Client: The target is a putative HAD-superfamily hydrolase from Treponema: MLFIFDMGGVVTNTFLLTQLYKKLNITTEDFYKLCSSGEHDIWNLFQTGKINPQQFWDQFNERVAVSKDEKYRNVPVVENDLFRLYFHPSKNLETVELIQQLKKKHRVVCGTNTIDSHWENHMERGDYAFFNQTYASNKIGCAKPDPHFFELILEAEQAAAEDTFFTDDRADNVAAAASLGIHAELFTSAAELTEKWKIYF

The starting nanobody is: ELQLVESGGGLVQAGGSLTVSCAASGREIKNFISGWSRQAPGKERELVAVIFTRTSTKYADTVKGRFTISRDNAKNTLYLQMNSLKPEDTAMYYCAASSPGYNSESYWGQGTQVTVSG

Co-folded model of the target and the binder:
Amino acid sequence: MLFIFDMGGVVTNTFLLTQLYKKLNITTEDFYKLCSSGEHDIWNLFQTGKINPQQFWDQFNERVAVSKDEKYRNVPVVENDLFRLYFHPSKNLETVELIQQLKKKHRVVCGTNTIDSHWENHMERGDYAFFNQTYASNKIGCAKPDPHFFELILEAEQAAAEDTFFTDDRADNVAAAASLGIHAELFTSAAELTEKWKIYF
Amino acid sequence: ELQLVESGGGLVQAGGSLTVSCAASGREIKNFISGWSRQAPGKERELVAVIFTRTSTKYADTVKGRFTISRDNAKNTLYLQMNSLKPEDTAMYYCAASSPGYNSESYWGQGTQVTVSG
């Protein structure tokens, strides 16, 4: 059987970019509002690999410079990739243990929404090494909750949705996988997920 | 509340055959991913066979070709037909079921002992 795990909030503990937003002198909410404020949402472009980190920060800096909103008046020009500098989540070891148990009899892959910056941080740390394969939004050009993200995984793995399991801490991603007939679980804890999936050990 | 009760375990000679049954009550077993696991003394519980709601089946490599899982929806009963039994098939056999889709729930029976002699 095929098991697909989300990364953030599942395999890695939720990581708050507090120091990044402090350096930018804005809130998380205002950061994403700026990203969506133009013709395109540059966060969506970044997350699907349409733009690289330099292109992202160049467009971010431009939106800051032309903004009339006083919330952005003290945002510095970003000259280096702040996600590379500040994004360093820890592993949820209980989830890693569950993955190792499932791998004894099953194929276990990662299905993650990410950006090039986070991808490089994870690669340098070996954070994907225990998966049989990793499918990342910035590499495949499609992101959760778009059902096409899961269709691409099923095709690449030559897997039927009926034989496929998925977990994510976001309900919209779970609903998208479930719409294809994948057995999807909302992730709340590794202990609760282990209890649900130990039938398959 | 799904309840699962196994029966049909016993002593059988090597090379023989045995059918174990799992009677489901409270809910319809056809609406669950259901199957059989086994636990030999001093070993971890292992999946033997599973049947999905849309009737596809999967088997452990150690039993493939010898064991057959089936479901009788009218009797609300899951079966495991075990042929060409070996001493290493000796174990407690557990019926199990999981609700498909979101926020699944798991149910287990108490097990039935299968002992293969010779």

Consultant: Every structure and binding outcome here is a computed prediction, not a measurement.

Client: With the starting nanobody as the reference, how does the candidate K58Y/S104Y fare?

Consultant: It underperforms badly in silico. Binder K58 forms a salt bridge with target D163, and binder S104 hydrogen-bonds to target E185. The tyrosines remove a charge and add bulk, but no reliable pose emerges, so their contacts are unknown.

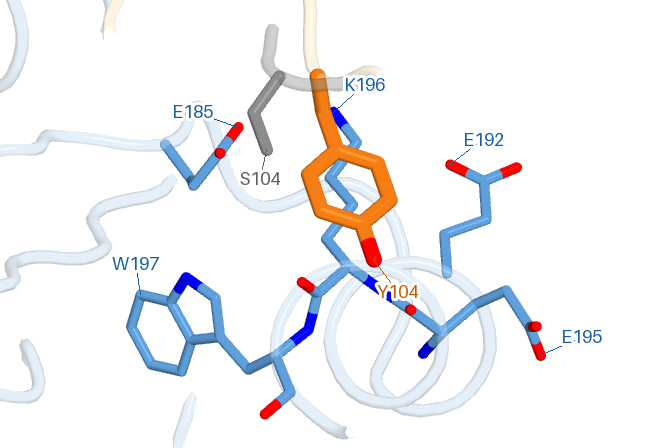
S104Y overlaid on the reference pose, with the old side chain gray, the new one orange, and target residues including E185 and K196 blue. The close-ups each come from a single predicted structure, whose polar contacts are dashed; the text counts only contacts that most of the models share.

Client: What about S56E/P100M?

Consultant: The pair is predicted to diminish binding sharply, leaving the placement uncertain. Binder S56 hydrogen-bonds to target E162, which a glutamate might repel. Binder P100 only grazes target H183, but losing its rigid ring could also matter.

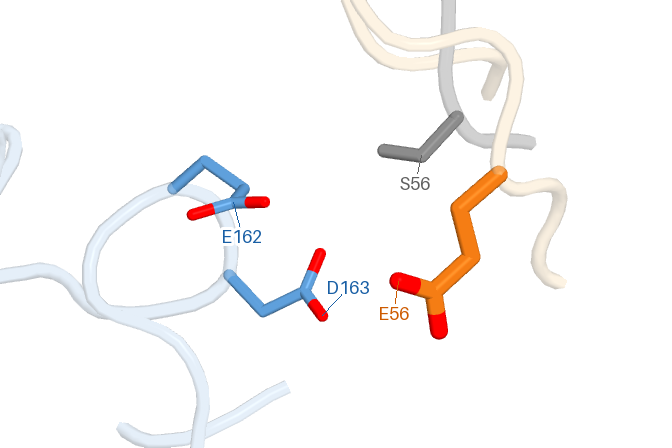
S56E beside target E162 and D163.

Client: And T53I/S104Y?

Consultant: That comes out far behind in the prediction, without a dependable pose. Binder T53 has no lasting target contact, so suspicion falls on losing the serine hydroxyl that bonds to target E185, though this pair cannot separate the edits.

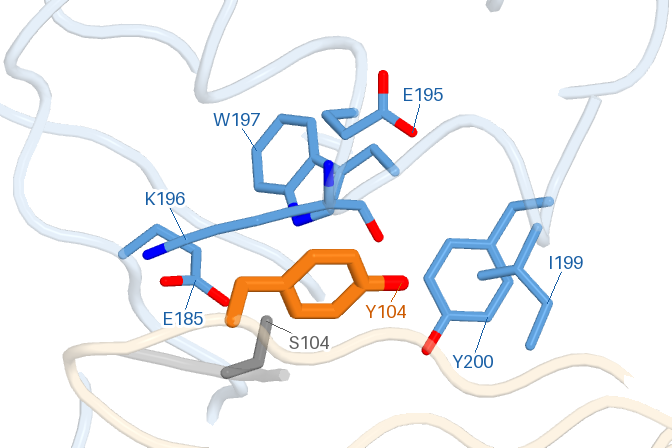
S104Y on the reference pose, near target E185, K196 and Y200.

Client: How does S56G/G101F do?

Consultant: It underperforms heavily in silico and cannot be placed reliably. S56G removes the hydroxyl that bonds to target E162. Binder G101 skims target H183, A184 and E185, a strand where a phenyl ring may not fit.

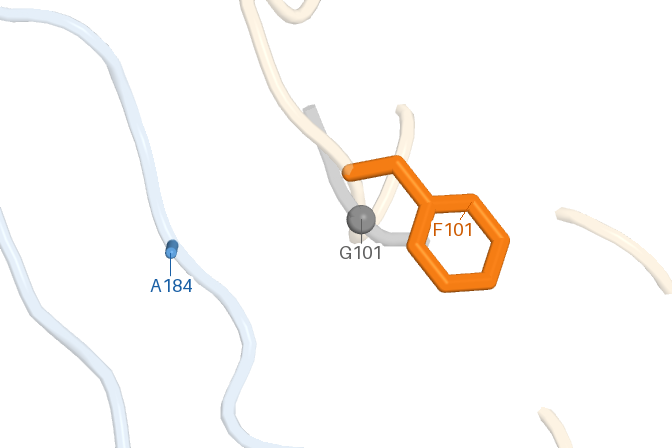
G101F next to target A184.

Client: What does F52Y do alone?

Consultant: It is predicted to diminish binding greatly. Binder F52 rests against target M1. Tyrosine adds only a hydroxyl, yet the pose becomes uncertain, suggesting that this spot tolerates extra polarity or length poorly.

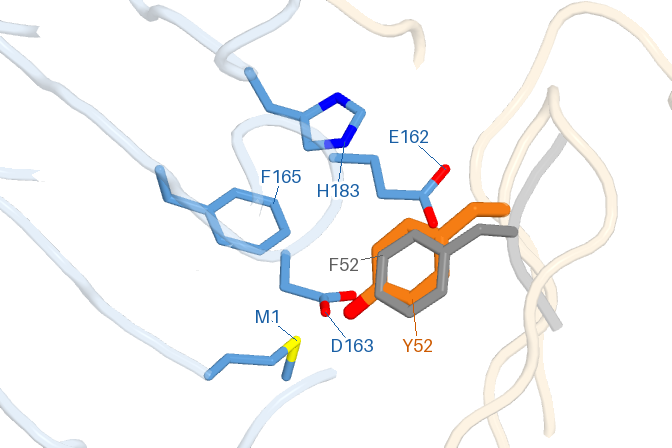
F52Y among target M1, E162, D163, F165 and H183.

Client: And P100Q?

Consultant: It comes out behind in the prediction, with no trustworthy pose. The proline's faint contact with target H183 hardly explains that; its ring may instead help shape the binder's CDR3 loop.

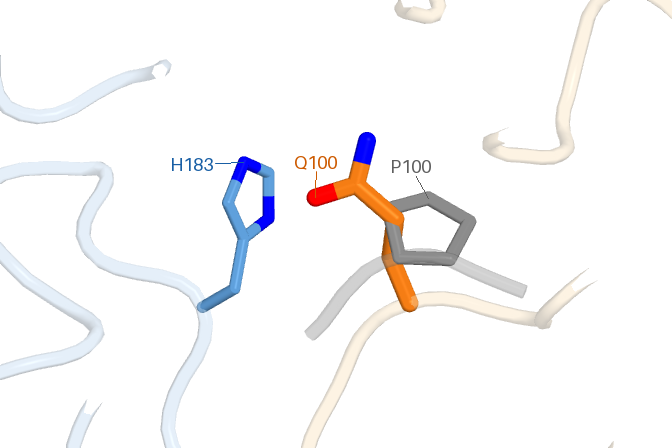
P100Q beside target H183.

Client: What happens with T55I/A96V?

Consultant: It comes out about level in the prediction, so the reference stays. Neither residue at binder position 55 engages the target steadily, and valine loses the alanine's contact with target I199. Binder S106 also loses its hydrogen bond to the target K196 backbone, while binder R45 approaches the like-charged target K198. These contacts don't explain the tie.

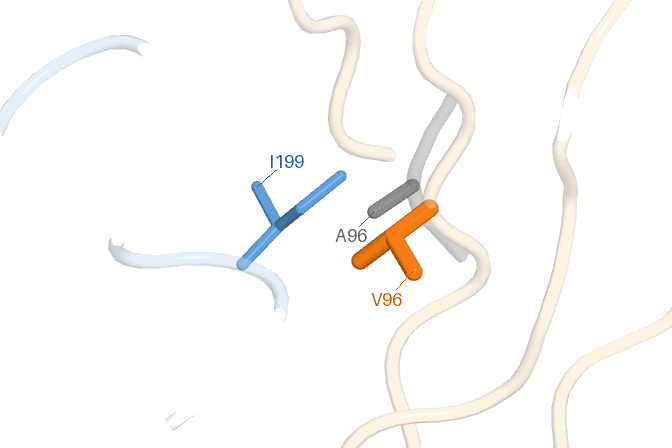
A96V near target I199.

Client: How about I33R/F52H?

Consultant: This candidate underperforms severely in silico, and its pose is unresolved. Binder I33 lies against target F165 and H183, and binder F52 against target M1. Both edits put polar groups into largely nonpolar contacts, so either could be responsible.

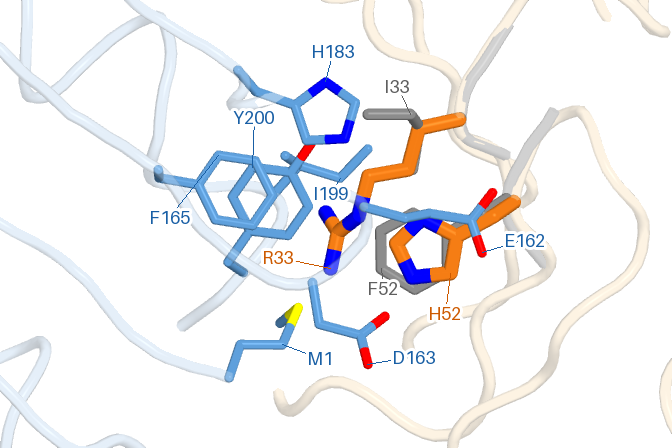
I33R/F52H superimposed on the reference pose, with target M1, F165 and H183.

Client: What about S104Y by itself?

Consultant: It falls far behind in the prediction, again without a credible pose. This edit alone could therefore account for both earlier pairs containing it. Tyrosine has a hydroxyl too, but probably holds it too far out to replace the serine's bond to target E185.

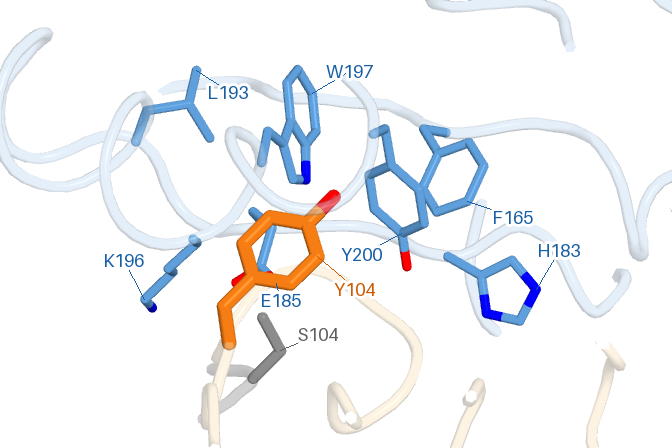
S104Y laid onto the reference pose, amid target E185, K196 and W197.

Client: And Y102I?

Consultant: It is predicted to boost binding greatly and becomes the reference. Tyrosine contacts target V174 and L186, whereas isoleucine contacts target V174 and A178. A compact, branched side chain seems to suit this hydrophobic patch. Binder N103 also trades its hydrogen bond with target K196 for one with the target L186 backbone, and binder F52 gains contact with target D163.

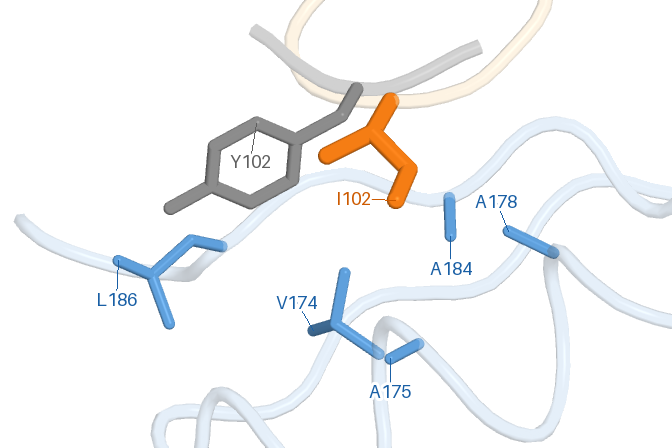
Y102I with target V174, A178 and L186.

Client: With I102 in place, what does N103M do?

Consultant: It underperforms in silico. The asparagine hydrogen-bonds to the target backbone, at A184 through its own backbone and at L186 through its side chain. Methionine simply leans on L186. Binder I102 gains a backbone bond there, but binder G101 loses its bonds to target H183 and A184, suggesting poorer pairing along the strand.

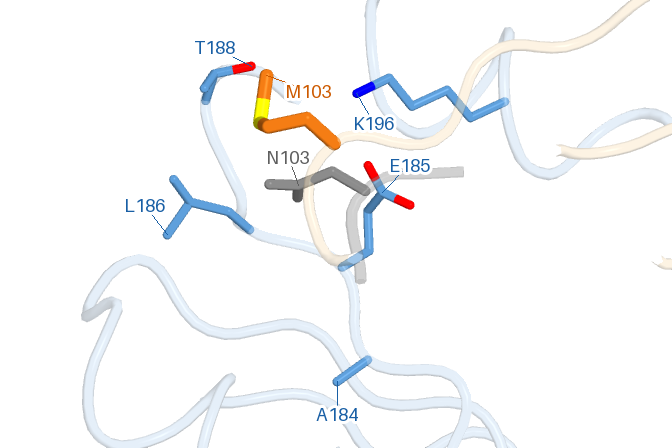
N103M alongside target A184, E185 and L186.

Client: How does S104E fare?

Consultant: It is predicted to diminish binding steeply, with no settled pose. In the reference, the serine bonds to target E185, and its backbone to target E185 and K196. Glutamate, like tyrosine, may be too large, and it would also bring negative charge beside E185.

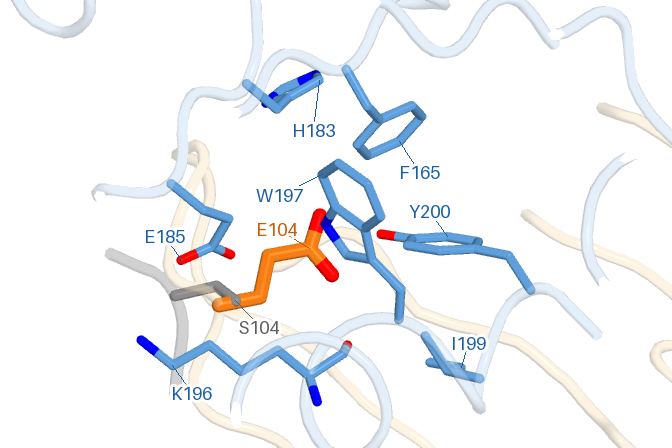
S104E placed on the reference pose, near target E185 and K196.

Client: What about F52K/S98W?

Consultant: It lands far behind in the prediction, and its new contacts cannot be read. Lysine removes the ring lying against target M1, E162 and D163. Tryptophan adds considerable bulk where serine just brushes target I199 and Y200. Either edit might be the cause.

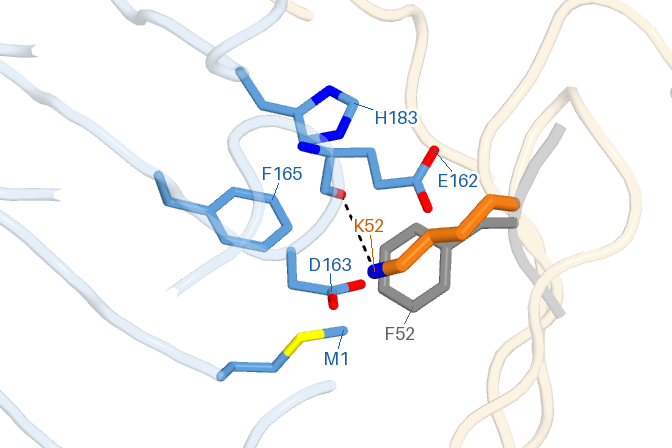
F52K facing target M1, E162 and D163.

Client: And K30S/S98H?

Consultant: This outperforms the reference in silico, and both edits carry forward. Histidine reaches farther than serine, hydrogen-bonding to target E185 and Y200 and nestling against target K196 and Y200. Binder G101 gains a backbone bond to target L186, while binder F52 shifts from target M1 and D163 toward H183. Binder position 30 has no steady target contact either way, so S98H is the likelier contributor, though it is not tested alone.

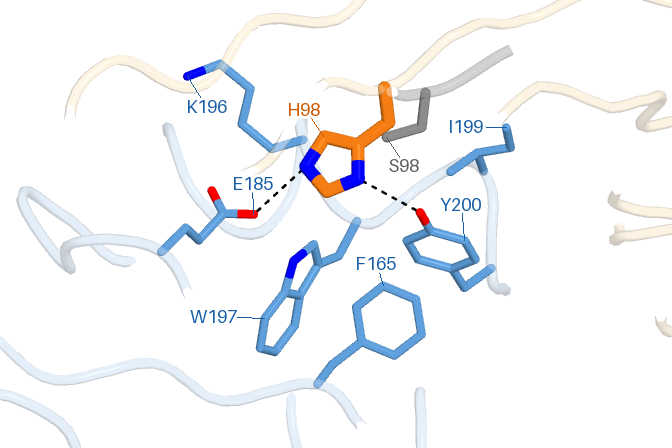
S98H among target E185, K196 and Y200.

Client: What does S34M/T55G do?

Consultant: It comes out ahead in the prediction and becomes the reference. Methionine, like serine, only skims target I199, and glycine makes slight contact with target E162. Binder F52 regains target M1, and binder R54 settles against target E162. The benefit may be indirect, perhaps through an adjusted CDR2 loop, and neither edit can be singled out.

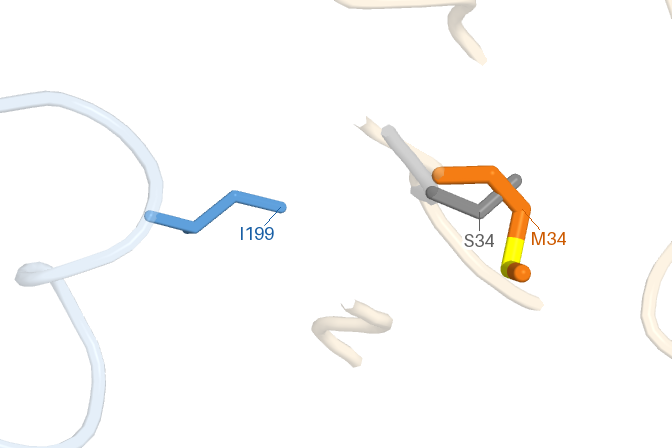
S34M close to target I199.

Client: Which candidate ranks highest overall?

Consultant: The one carrying K30S/S34M/T55G/S98H/Y102I, which far outperforms the start in silico and has a confidently predicted interface: ELQLVESGGGLVQAGGSLTVSCAASGREISNFIMGWSRQAPGKERELVAVIFTRGSTKYADTVKGRFTISRDNAKNTLYLQMNSLKPEDTAMYYCAAHSPGINSESYWGQGTQVTVSG

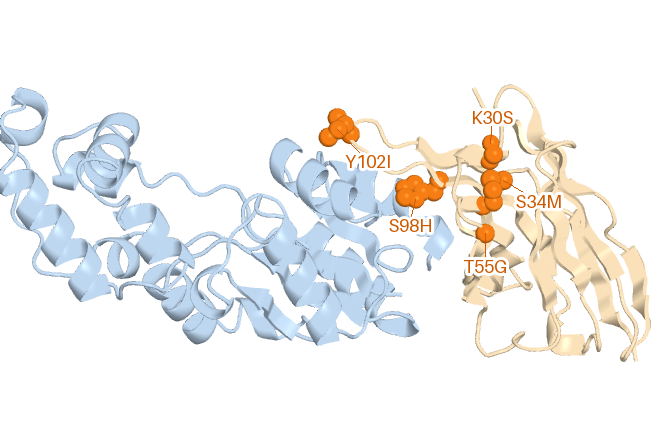
The final complex, with the target pale blue, the binder pale orange, and the side chains that differ from the start as orange spheres.

Client: So what does this target want from a binder?

Consultant: The predictions favor a CDR3 that follows the target's H183–L186 strand. That means proline at binder position 100, glycine at 101 making backbone bonds, a compact hydrophobe at 102 against target A171, V174 and L186, and asparagine over methionine at 103. They also favor a small serine at 104, bonding to target E185 and K196, and probably histidine at 98, linking target E185 and Y200.

Around that loop, binder I33 and F52 cover target F165 and H183, binder L47 and V50 meet target Y200, and binder A96 and W108 meet target I199. Polar partners complete the modelled interface: binder S56 with target E162, binder K58 with target D163, and binder E46 with target K105.

The clearest things to avoid in the binder, by these predictions, are bulky or acidic residues at 104, a more polar replacement for F52, and loss of P100. Edits at 33, 56, 58 and 101 also look risky, but they appear only in pairs, so that evidence is weaker.